Biochemist: The site centres on a loop lysine, the one that normally carries the lipoyl group in glycine cleavage system protein GcvH. The target is GcvH from Candidatus Legionella polyplacis: MKKNYQLRFTDTHEWIETNNSKEIYKIGITNYAQKTLGDLIFINFSIKKYQTIKTKDIIAIIESIKAASDIYSPINGTVIEINKNVEHDPSIINHDPYDAGWLVKIKPTNINDIKNLLDQNQYEKLLNS

The starting antibody Fv, numbered sequentially along each chain, is: VH: EVQLLESGGDLIQPGGSLRLSCAASGVTLSKYSFSWVRQAPGKGLEWVSIIAGSGATNYADSVKGRFTISRDNSKNTLYLQMHSLRAEDTAVYYCARFDILRGSAVWGKGTTVTVSS VL: DIVMTQSPSFLSASVGDRVTITCRASQGIILVLAWYQQKPGKAPKLLIQAASTLHSGVPSRFSGSGSGTEFTLTISSLQPEDFATYYCQQSDDLPFTFGQGTKVEIK

Predicted complex (target, then binder):
């Protein structure tokens, strides 16, 4: 797993970028999530550009041959962009879950809500519990 | 609430064919992976087949070439077409949705297939 | 195929007993291991996911542990409703495979 102090995590295995120099943050799934799901073959985004979404709203359903899972928003915000490269080729998520494998860009309603999410150490502790 | 209801189990002779159905409610079949799992009398559970939301399929070696999993999205119904049935195919057949990331599992009630002369 | 082997296949126990069931994978490192409870005439019920995570609504007397190729289901104080057959299942590779089952009966 790539260690990145700019990331915050959910207990449902999503990440969000913590870089406060931008108004727009990326959301994706963790390395644990993509390994657990296996080789990804399909993603169906449940949201559209400029939609307002809330914490725990479903943003996508992601699928491998063996499993499908709902992917949840970590925070409240407005959808700015959906990753068309991942939509075309979901295997990007398997190869690069924390960079090229981002799913959605969001403008948070309240950036302070990111502080309520798990940091790297807390997330790793969740995985080992 | 997701509910799965199997039907179509019957008594059939070896070499016969049978189609099982699984009606789903509270979930859209085309968005998730669904499996058939069977349990022979007095025995354990055996995974049989899976169909992904995309339509991709996979089968246990014991049924490859004889069984076909499919679905009808307009009826929200999953099927298992069985051909060349053998005595060892005698089992209760369940349809199931596994979500390993969220830890949920939904099973139908099962439908019984008996293959005997 | 990954073969899941449970031990014991049969276990006789009294209410209040601590019960331990083990599950061993024939190969690989298993990330996605589940434990199910099944009562006669009923579909299996999920107890434990990801080796150790208790499924919602399952009593805290159930716990799971283990990693790699060895896994354990523990019932800390057996209750009358716990007399059932228990299965482990791996979901790491197709075909998904189940252990042969452990029947827990009243002594």
């Amino acid at each position: 797993m790539k260690k990145n102090y700019q990331l915050r995590f959910t207990d449902t295995h999503e990440w969000i970028e913590t870089n406060n120099s931008k108004e727009i943050y990326k959301i994706g799934i963790t390395n644990y999530a993509q390994k657990t799901l296996g080789d990804l073959i399909f993603i169906n985004f449940s949201i559209k550009k400029y939609q307002t979404i809330k914490t725990k709203d479903i943003i996508a359903i992601i699928e491998s041959i063996k499993a499908a899972s709902d992917i949840y928003s970590p925070i409240n915000g407005t959808v700015i962009e959906i990753n068309k490269n991942v939509e075309h080729d979901p295997s990007i998520i398997n190869h690069d879950p924390y960079d090229a494998g981002w799913l959605v860009k969001i403008k948070p309603t309240n950036i302070n809500d990111i502080k309520n999410l798990l940091d790297q150490n807390q997330y790793e502790k969740l995985l080992n519990s | 609430e997701v509910q799965l209801l199997e039907s179509g189990g019957d008594l059939i002779q070896p070499g016969g064919s049978l189609r099982l159905s699984c009606a789903a409610s509270g979930v859209t079949l085309s968005k998730y992976s669904f499996s058939w799992v069977r349990q022979a009398p007095g025995k354990g559970l055996e995974w049989v087949s899976i169909i992904a939301g995309s339509g991709a399929t996979n089968y246990a070696d014991s049924v490859k070439g004889r069984f076909t999993i499919s679905r009808d999205n307009s009826k929200n119904t999953l099927y298992l077409q069985m051909h060349s049935l053998r005595a060892e195919d005698t089992a209760v057949y369940y349809c199931a949705r596994f979500d390993i990331l969220r830890g949920s599992a939904v099973w139908g009630k099962g439908t019984t297939v008996t293959v005997s002369s | 195929d990954i073969v899941m082997t449970q031990s014991p296949s049969f276990l006789s126990a009294s209410v209040g007993d601590r019960v331990t069931i083990t599950c061993r994978a024939s190969q690989g490192i298993i990330l996605v291991l589940a434990w199910y409870q099944q009562k006669p005439g009923k579909a299996p019920k999920l107890l434990i996911q990801a080796a150790s995570t208790l499924h919602s609504g399952v009593p805290s007397r159930f716990s799971g542990s283990g990693s790699g190729t060895e896994f354990t289901l523990t019932i800390s104080s057996l209750q009358p409703e716990d007399f059932a057959t228990y299965y482990c299942q791996q979901s790491d590779d197709l075909p998904f495979t189940f252990g042969q089952g452990t029947k827990v009966e009243i002594k």

Structural biologist: That lysine is Lys66. All structures and effects here are computed from predicted complexes, and none is measured.

Biochemist: What do heavy-chain L101W and light-chain F96Y do?

Structural biologist: The predicted effect is strongly negative. Leu101, in CDR-H3, lies against target Ala33, Thr36, Leu37 and Ser69, while Phe96, in CDR-L3, meets Lys66. Both replacements are larger and may crowd the interface, but no reliable complex emerges to show how.

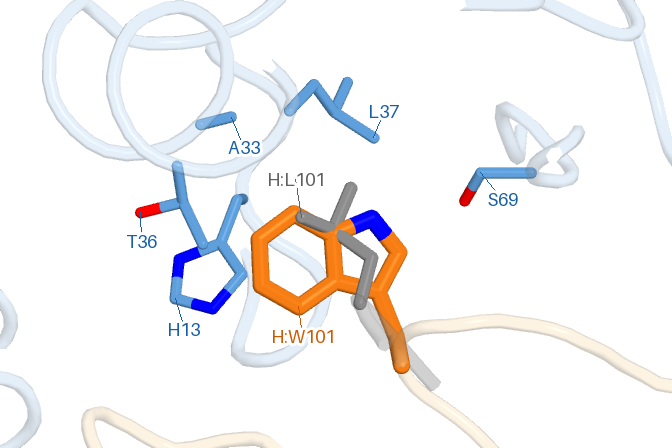
Heavy-chain L101W near target His13, Ala33, Thr36, Leu37 and Ser69, with the old side chain gray, the new one orange and the target blue. In every panel, a dashed line is a polar contact in that particular model; the discussion ignores those that don't recur across predictions.

Biochemist: And heavy-chain R102H with light-chain D92K?

Structural biologist: The modelled interaction gets stronger, making this the working design. Arg102 touches and hydrogen-bonds to target Tyr72; histidine rests against Tyr72 and Thr12 and bonds to the Asp70 backbone. Lys92 keeps a backbone hydrogen bond to Lys66 despite their like charges. Either mutation could be responsible.

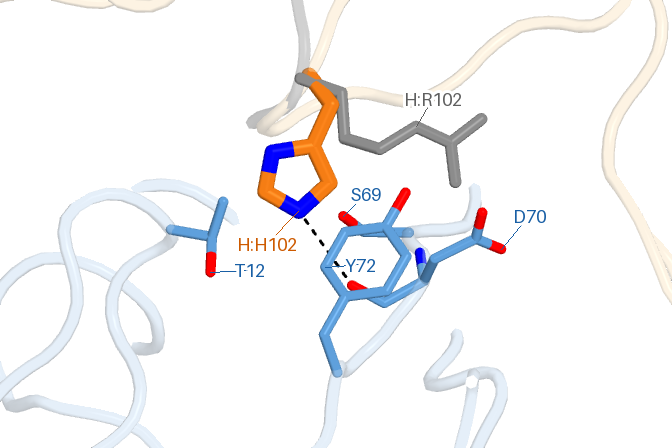
Heavy-chain R102H beside target Thr12, Ser69, Asp70 and Tyr72.

Biochemist: What about heavy-chain H102R with light-chain L31K?

Structural biologist: That is predicted to be harmful. Arginine bonds to the target's Thr12 and Asp70 backbones and forms a salt bridge with Glu14. In CDR-L1, Lys31 trades leucine's contact with target Tyr32 and Leu127 for hydrogen bonds to the Leu127 and Ser129 backbones. Extra polar contacts evidently guarantee nothing.

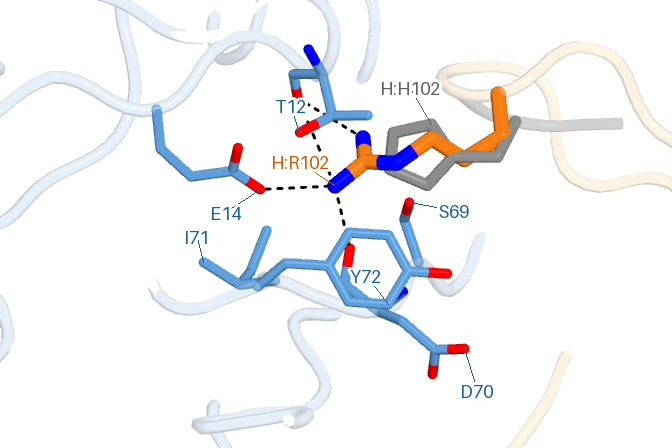
Heavy-chain H102R among target Thr12, Glu14, Asp70 and Tyr72.

Biochemist: And light-chain L31K alone?

Structural biologist: It is expected to enhance affinity, and joins the working design. Lysine only grazes target Leu127 and Asn128, so contacts don't explain the gain. The comparison does implicate Arg102 in the previous loss.

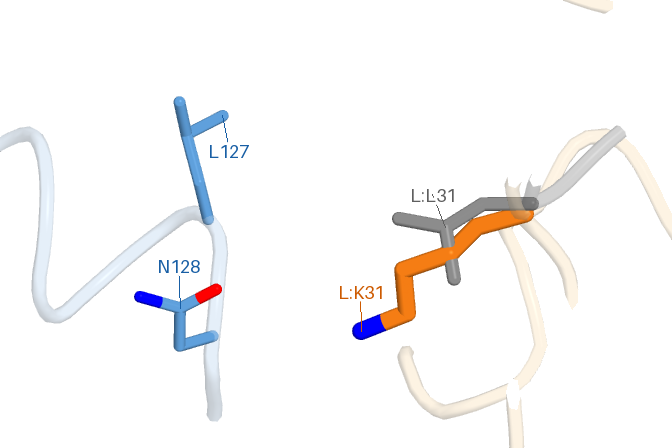
Light-chain L31K near target Leu127 and Asn128, with the old binder overlaid on the new pose.

Biochemist: How do heavy-chain L101Q and light-chain F96V fare?

Structural biologist: The modelled interaction gets much weaker. Glutamine hydrogen-bonds to target Ser69 but gives up His13, Ala33 and Thr36, while valine no longer holds against Lys66. The antibody shifts, and heavy-chain Tyr32 loses its bond to target Asp70. Lost nonpolar packing at either position is a plausible cause.

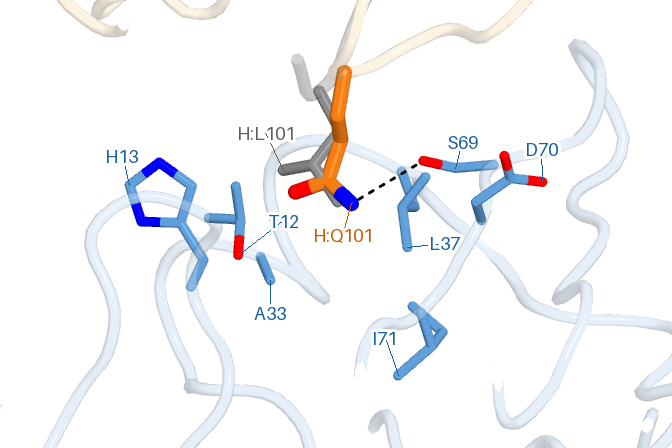
Heavy-chain L101Q with target His13, Ala33, Leu37 and Ser69.

Biochemist: What happens with heavy-chain A52W and light-chain K92D?

Structural biologist: They are expected to reduce affinity sharply. In CDR-H2, alanine touches target Glu63; tryptophan also reaches Lys66, Ala67 and Ala68. Yet the pose moves, Asp92 loses the backbone bond to Lys66, and heavy-chain Lys31 leaves target Ile61. The large ring may displace the antibody, though its effect isn't isolated.

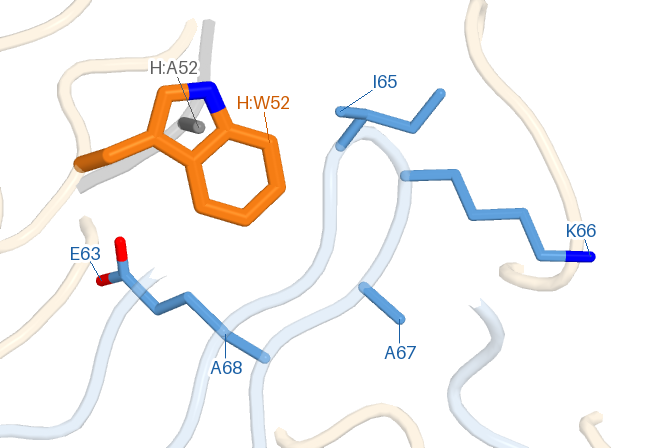
Heavy-chain A52W beside target Glu63, Lys66, Ala67 and Ala68.

Biochemist: And heavy-chain H102R with light-chain K92W?

Structural biologist: The predicted effect is negative. Tryptophan keeps the backbone bond to target Lys66 and adds contact with Lys35, while arginine again pairs with Glu14. The result fits a preference for histidine at 102, but tryptophan may contribute.

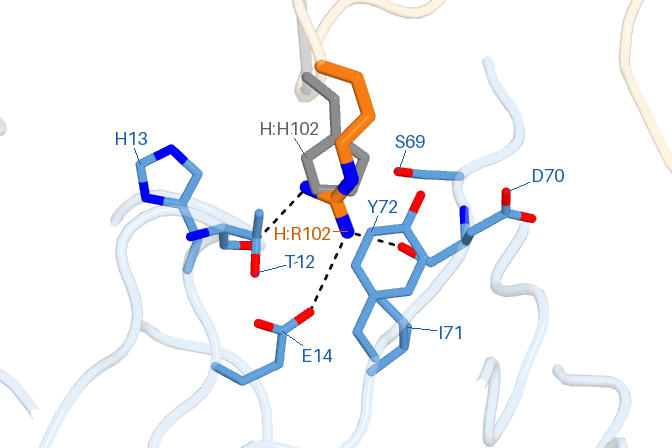
Heavy-chain H102R near target Thr12, Glu14, Asp70 and Tyr72.

Biochemist: What of I50F and N58L, both in heavy-chain CDR-H2?

Structural biologist: They are predicted to be very harmful. Ile50 supports target Lys66 and Asn58 brushes Ile65, but neither replacement keeps a stable contact. The antibody shifts, and heavy-chain Ser33 loses target Ala67. Greater hydrophobicity apparently cannot substitute for fit.

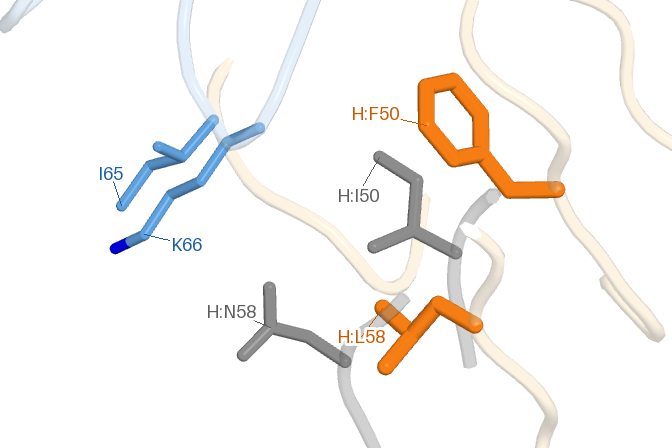
Heavy-chain I50F and N58L near target Ile65 and Lys66.

Biochemist: What does light-chain S91D do?

Structural biologist: The modelled interaction gets weaker. Both residues bond to target Lys66 through their backbone, and aspartate gains no salt bridge. Contacts leave the loss unexplained; perhaps a carboxylate is costly to accommodate in this part of CDR-L3.

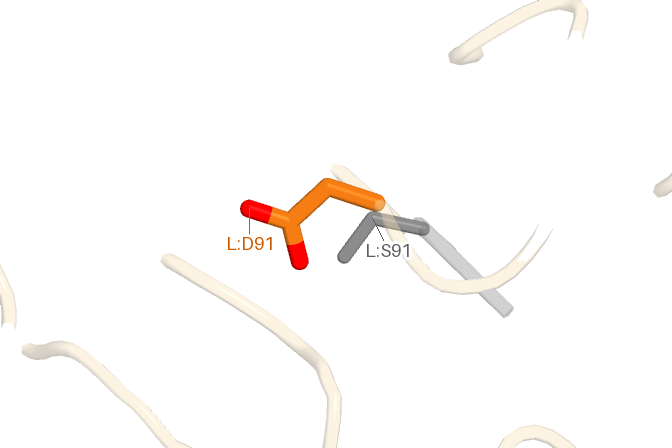
Light-chain S91D, with no target residue close enough to draw.

Biochemist: And light-chain I30D with V32A?

Structural biologist: They are predicted to be helpful, and both enter the working design. Neither CDR-L1 position contacts the target consistently, just before or after the change. Any benefit is presumably indirect, perhaps through loop shape, and cannot be assigned to one mutation.

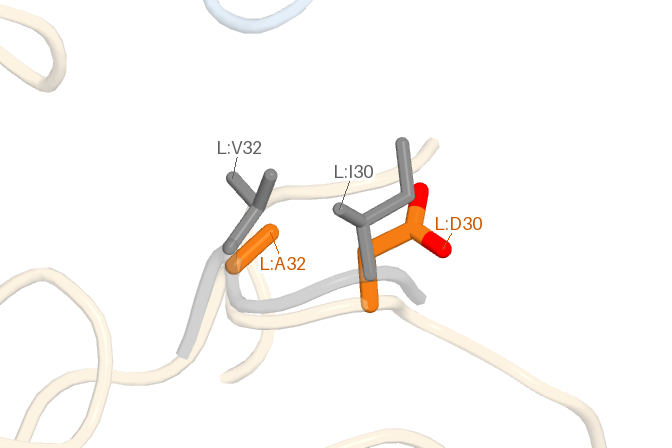
Light-chain I30D and V32A, with no target residue within drawing range.

Biochemist: How about heavy-chain G53Q and L101V?

Structural biologist: The predicted effect is strongly negative. Gln53 keeps its backbone bond to target Glu63, adds a side-chain bond and touches Phe42, but neighbouring heavy-chain Ser54 loses a bond to Glu63. The shorter Val101 misses target Tyr32 and Ala33. Heavy-chain Asp99 also ends up near the like-charged target Asp70. Either mutation could upset the fit.

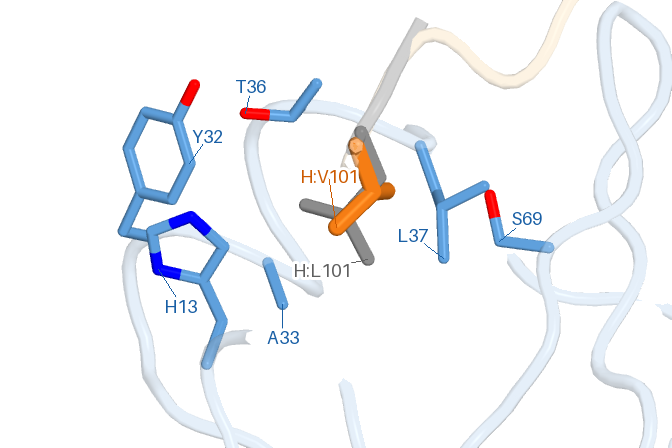
Heavy-chain L101V among target His13, Tyr32, Ala33, Thr36, Leu37 and Ser69.

Biochemist: What about heavy-chain I50Q?

Structural biologist: It is expected to reduce affinity. Glutamine merely skims target Ile65 and Lys66. Heavy-chain His102 gains a bond to target Ser69, but Asp99 loses its own, and contacts with target Ala67 and Ala68 lapse. Isoleucine probably suits the hydrocarbon stretch of Lys66 better than an amide does.

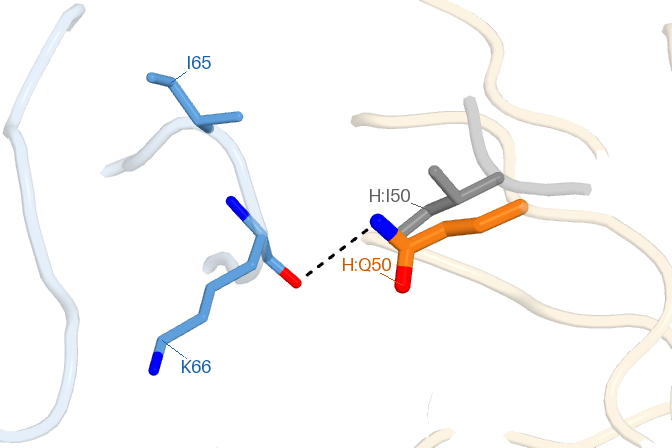
Heavy-chain I50Q beside target Ile65 and Lys66.

Biochemist: And heavy-chain I100T?

Structural biologist: The modelled interaction gets far weaker. In CDR-H3, isoleucine spans target Thr36, Lys66 and Ala67. Threonine retains only Ala67 of these, and adds a backbone bond to Ala68, while CDR-H2 loses some hold on Glu63. The smaller, polar side chain probably cannot bridge the helix and the lysine loop.

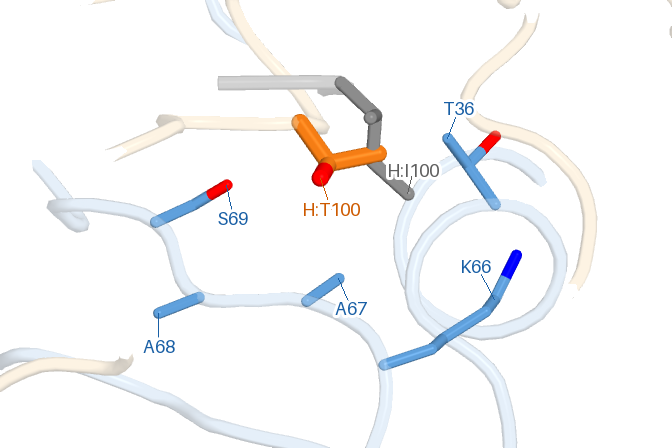
Heavy-chain I100T with target Thr36, Lys66, Ala67 and Ala68.

Biochemist: What do heavy-chain D99H and H102R give?

Structural biologist: They are predicted to be severely harmful. In the working design, Asp99 hydrogen-bonds to target Ser69, and His102 nestles against Thr12, Asp70 and Tyr72. With both replaced, the binding position is too uncertain to interpret.

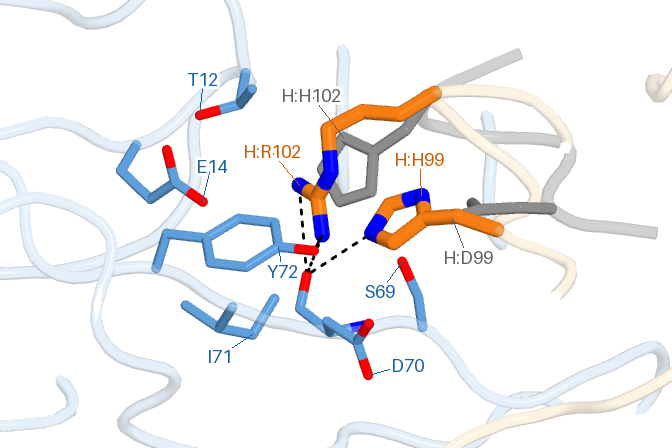
Heavy-chain D99H and H102R near target Thr12, Glu14, Ser69, Asp70 and Tyr72.

Biochemist: And light-chain S52A?

Structural biologist: It is predicted to be harmless, with no clear gain, so the working design keeps serine. Alanine drops the CDR-L2 hydrogen bond to the backbone of target Ser129, suggesting that this bond to the chain's end contributes little.

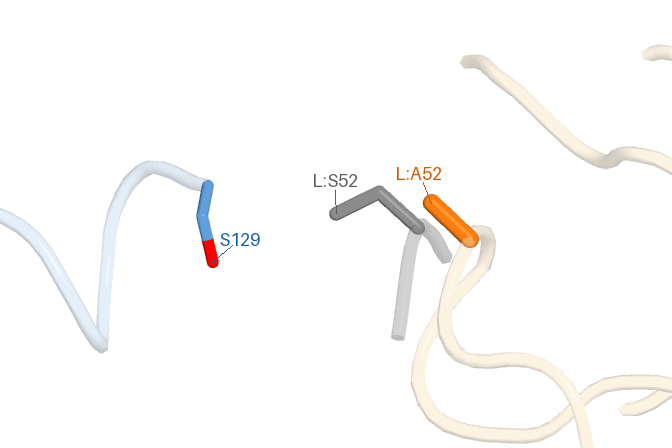
Light-chain S52A beside target Ser129.

Biochemist: What about heavy-chain H102T with light-chain A50Y?

Structural biologist: They are expected to reduce affinity greatly. Threonine removes the ring lying against target Tyr72, while tyrosine adds bulk in CDR-L2, where alanine just reaches target Tyr32. No trustworthy pose results, so the cause stays unresolved.

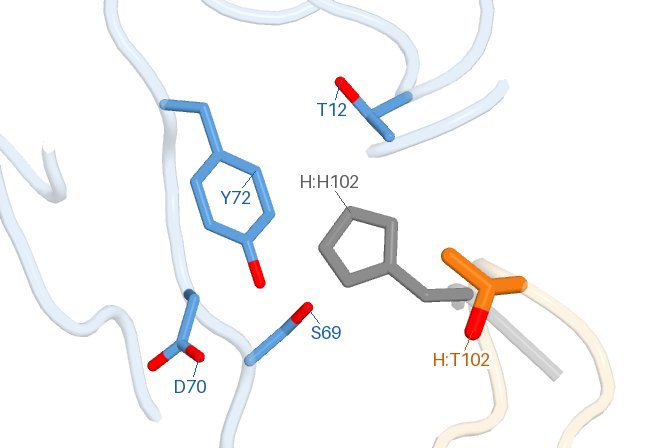
Heavy-chain H102T near target Thr12, Ser69, Asp70 and Tyr72.

Biochemist: Which design comes out best overall?

Structural biologist: The one carrying heavy-chain R102H and light-chain I30D, L31K, V32A and D92K. Its interface is confidently modelled, and its predicted interaction is much stronger than at the start. Its sequence is: VH: EVQLLESGGDLIQPGGSLRLSCAASGVTLSKYSFSWVRQAPGKGLEWVSIIAGSGATNYADSVKGRFTISRDNSKNTLYLQMHSLRAEDTAVYYCARFDILHGSAVWGKGTTVTVSS VL: DIVMTQSPSFLSASVGDRVTITCRASQGIDKALAWYQQKPGKAPKLLIQAASTLHSGVPSRFSGSGSGTEFTLTISSLQPEDFATYYCQQSKDLPFTFGQGTKVEIK

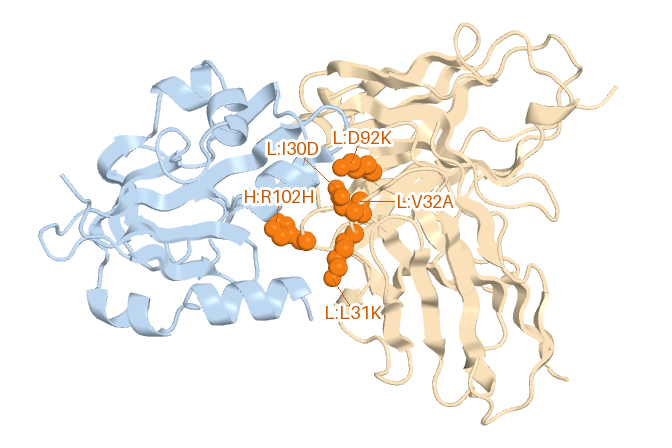
The whole final complex, with the target pale blue, the binder pale orange and side chains that differ from the start as orange spheres.

Biochemist: So what does this target want from a binder?

Structural biologist: The predictions favor a snug, nonpolar surround for target Lys66, supplied by heavy-chain Ile50 and Ile100 and light-chain Leu94 and Phe96, with backbone hydrogen bonds from light-chain 91 and 92. The two isoleucines have the clearest support, since each suffers from a lone polar replacement.

Beside them, the predictions favor heavy-chain Leu101 against the Thr36 and Leu37 helix and His102 against Tyr72, though both are changed only alongside other residues. The small heavy-chain Ala52, Gly53 and Ser54 meet target Glu63, while heavy-chain Tyr32 and Asp99 bond to target Asp70 and Ser69. At the edge, lysine is preferred to leucine at light-chain 31, and light-chain Ser52 appears dispensable.

The predictions argue against aspartate at light-chain 91 and, less directly, against arginine at heavy-chain 102, bulky additions to CDR-H2, and giving up close hydrophobic packing for extra polar bonds.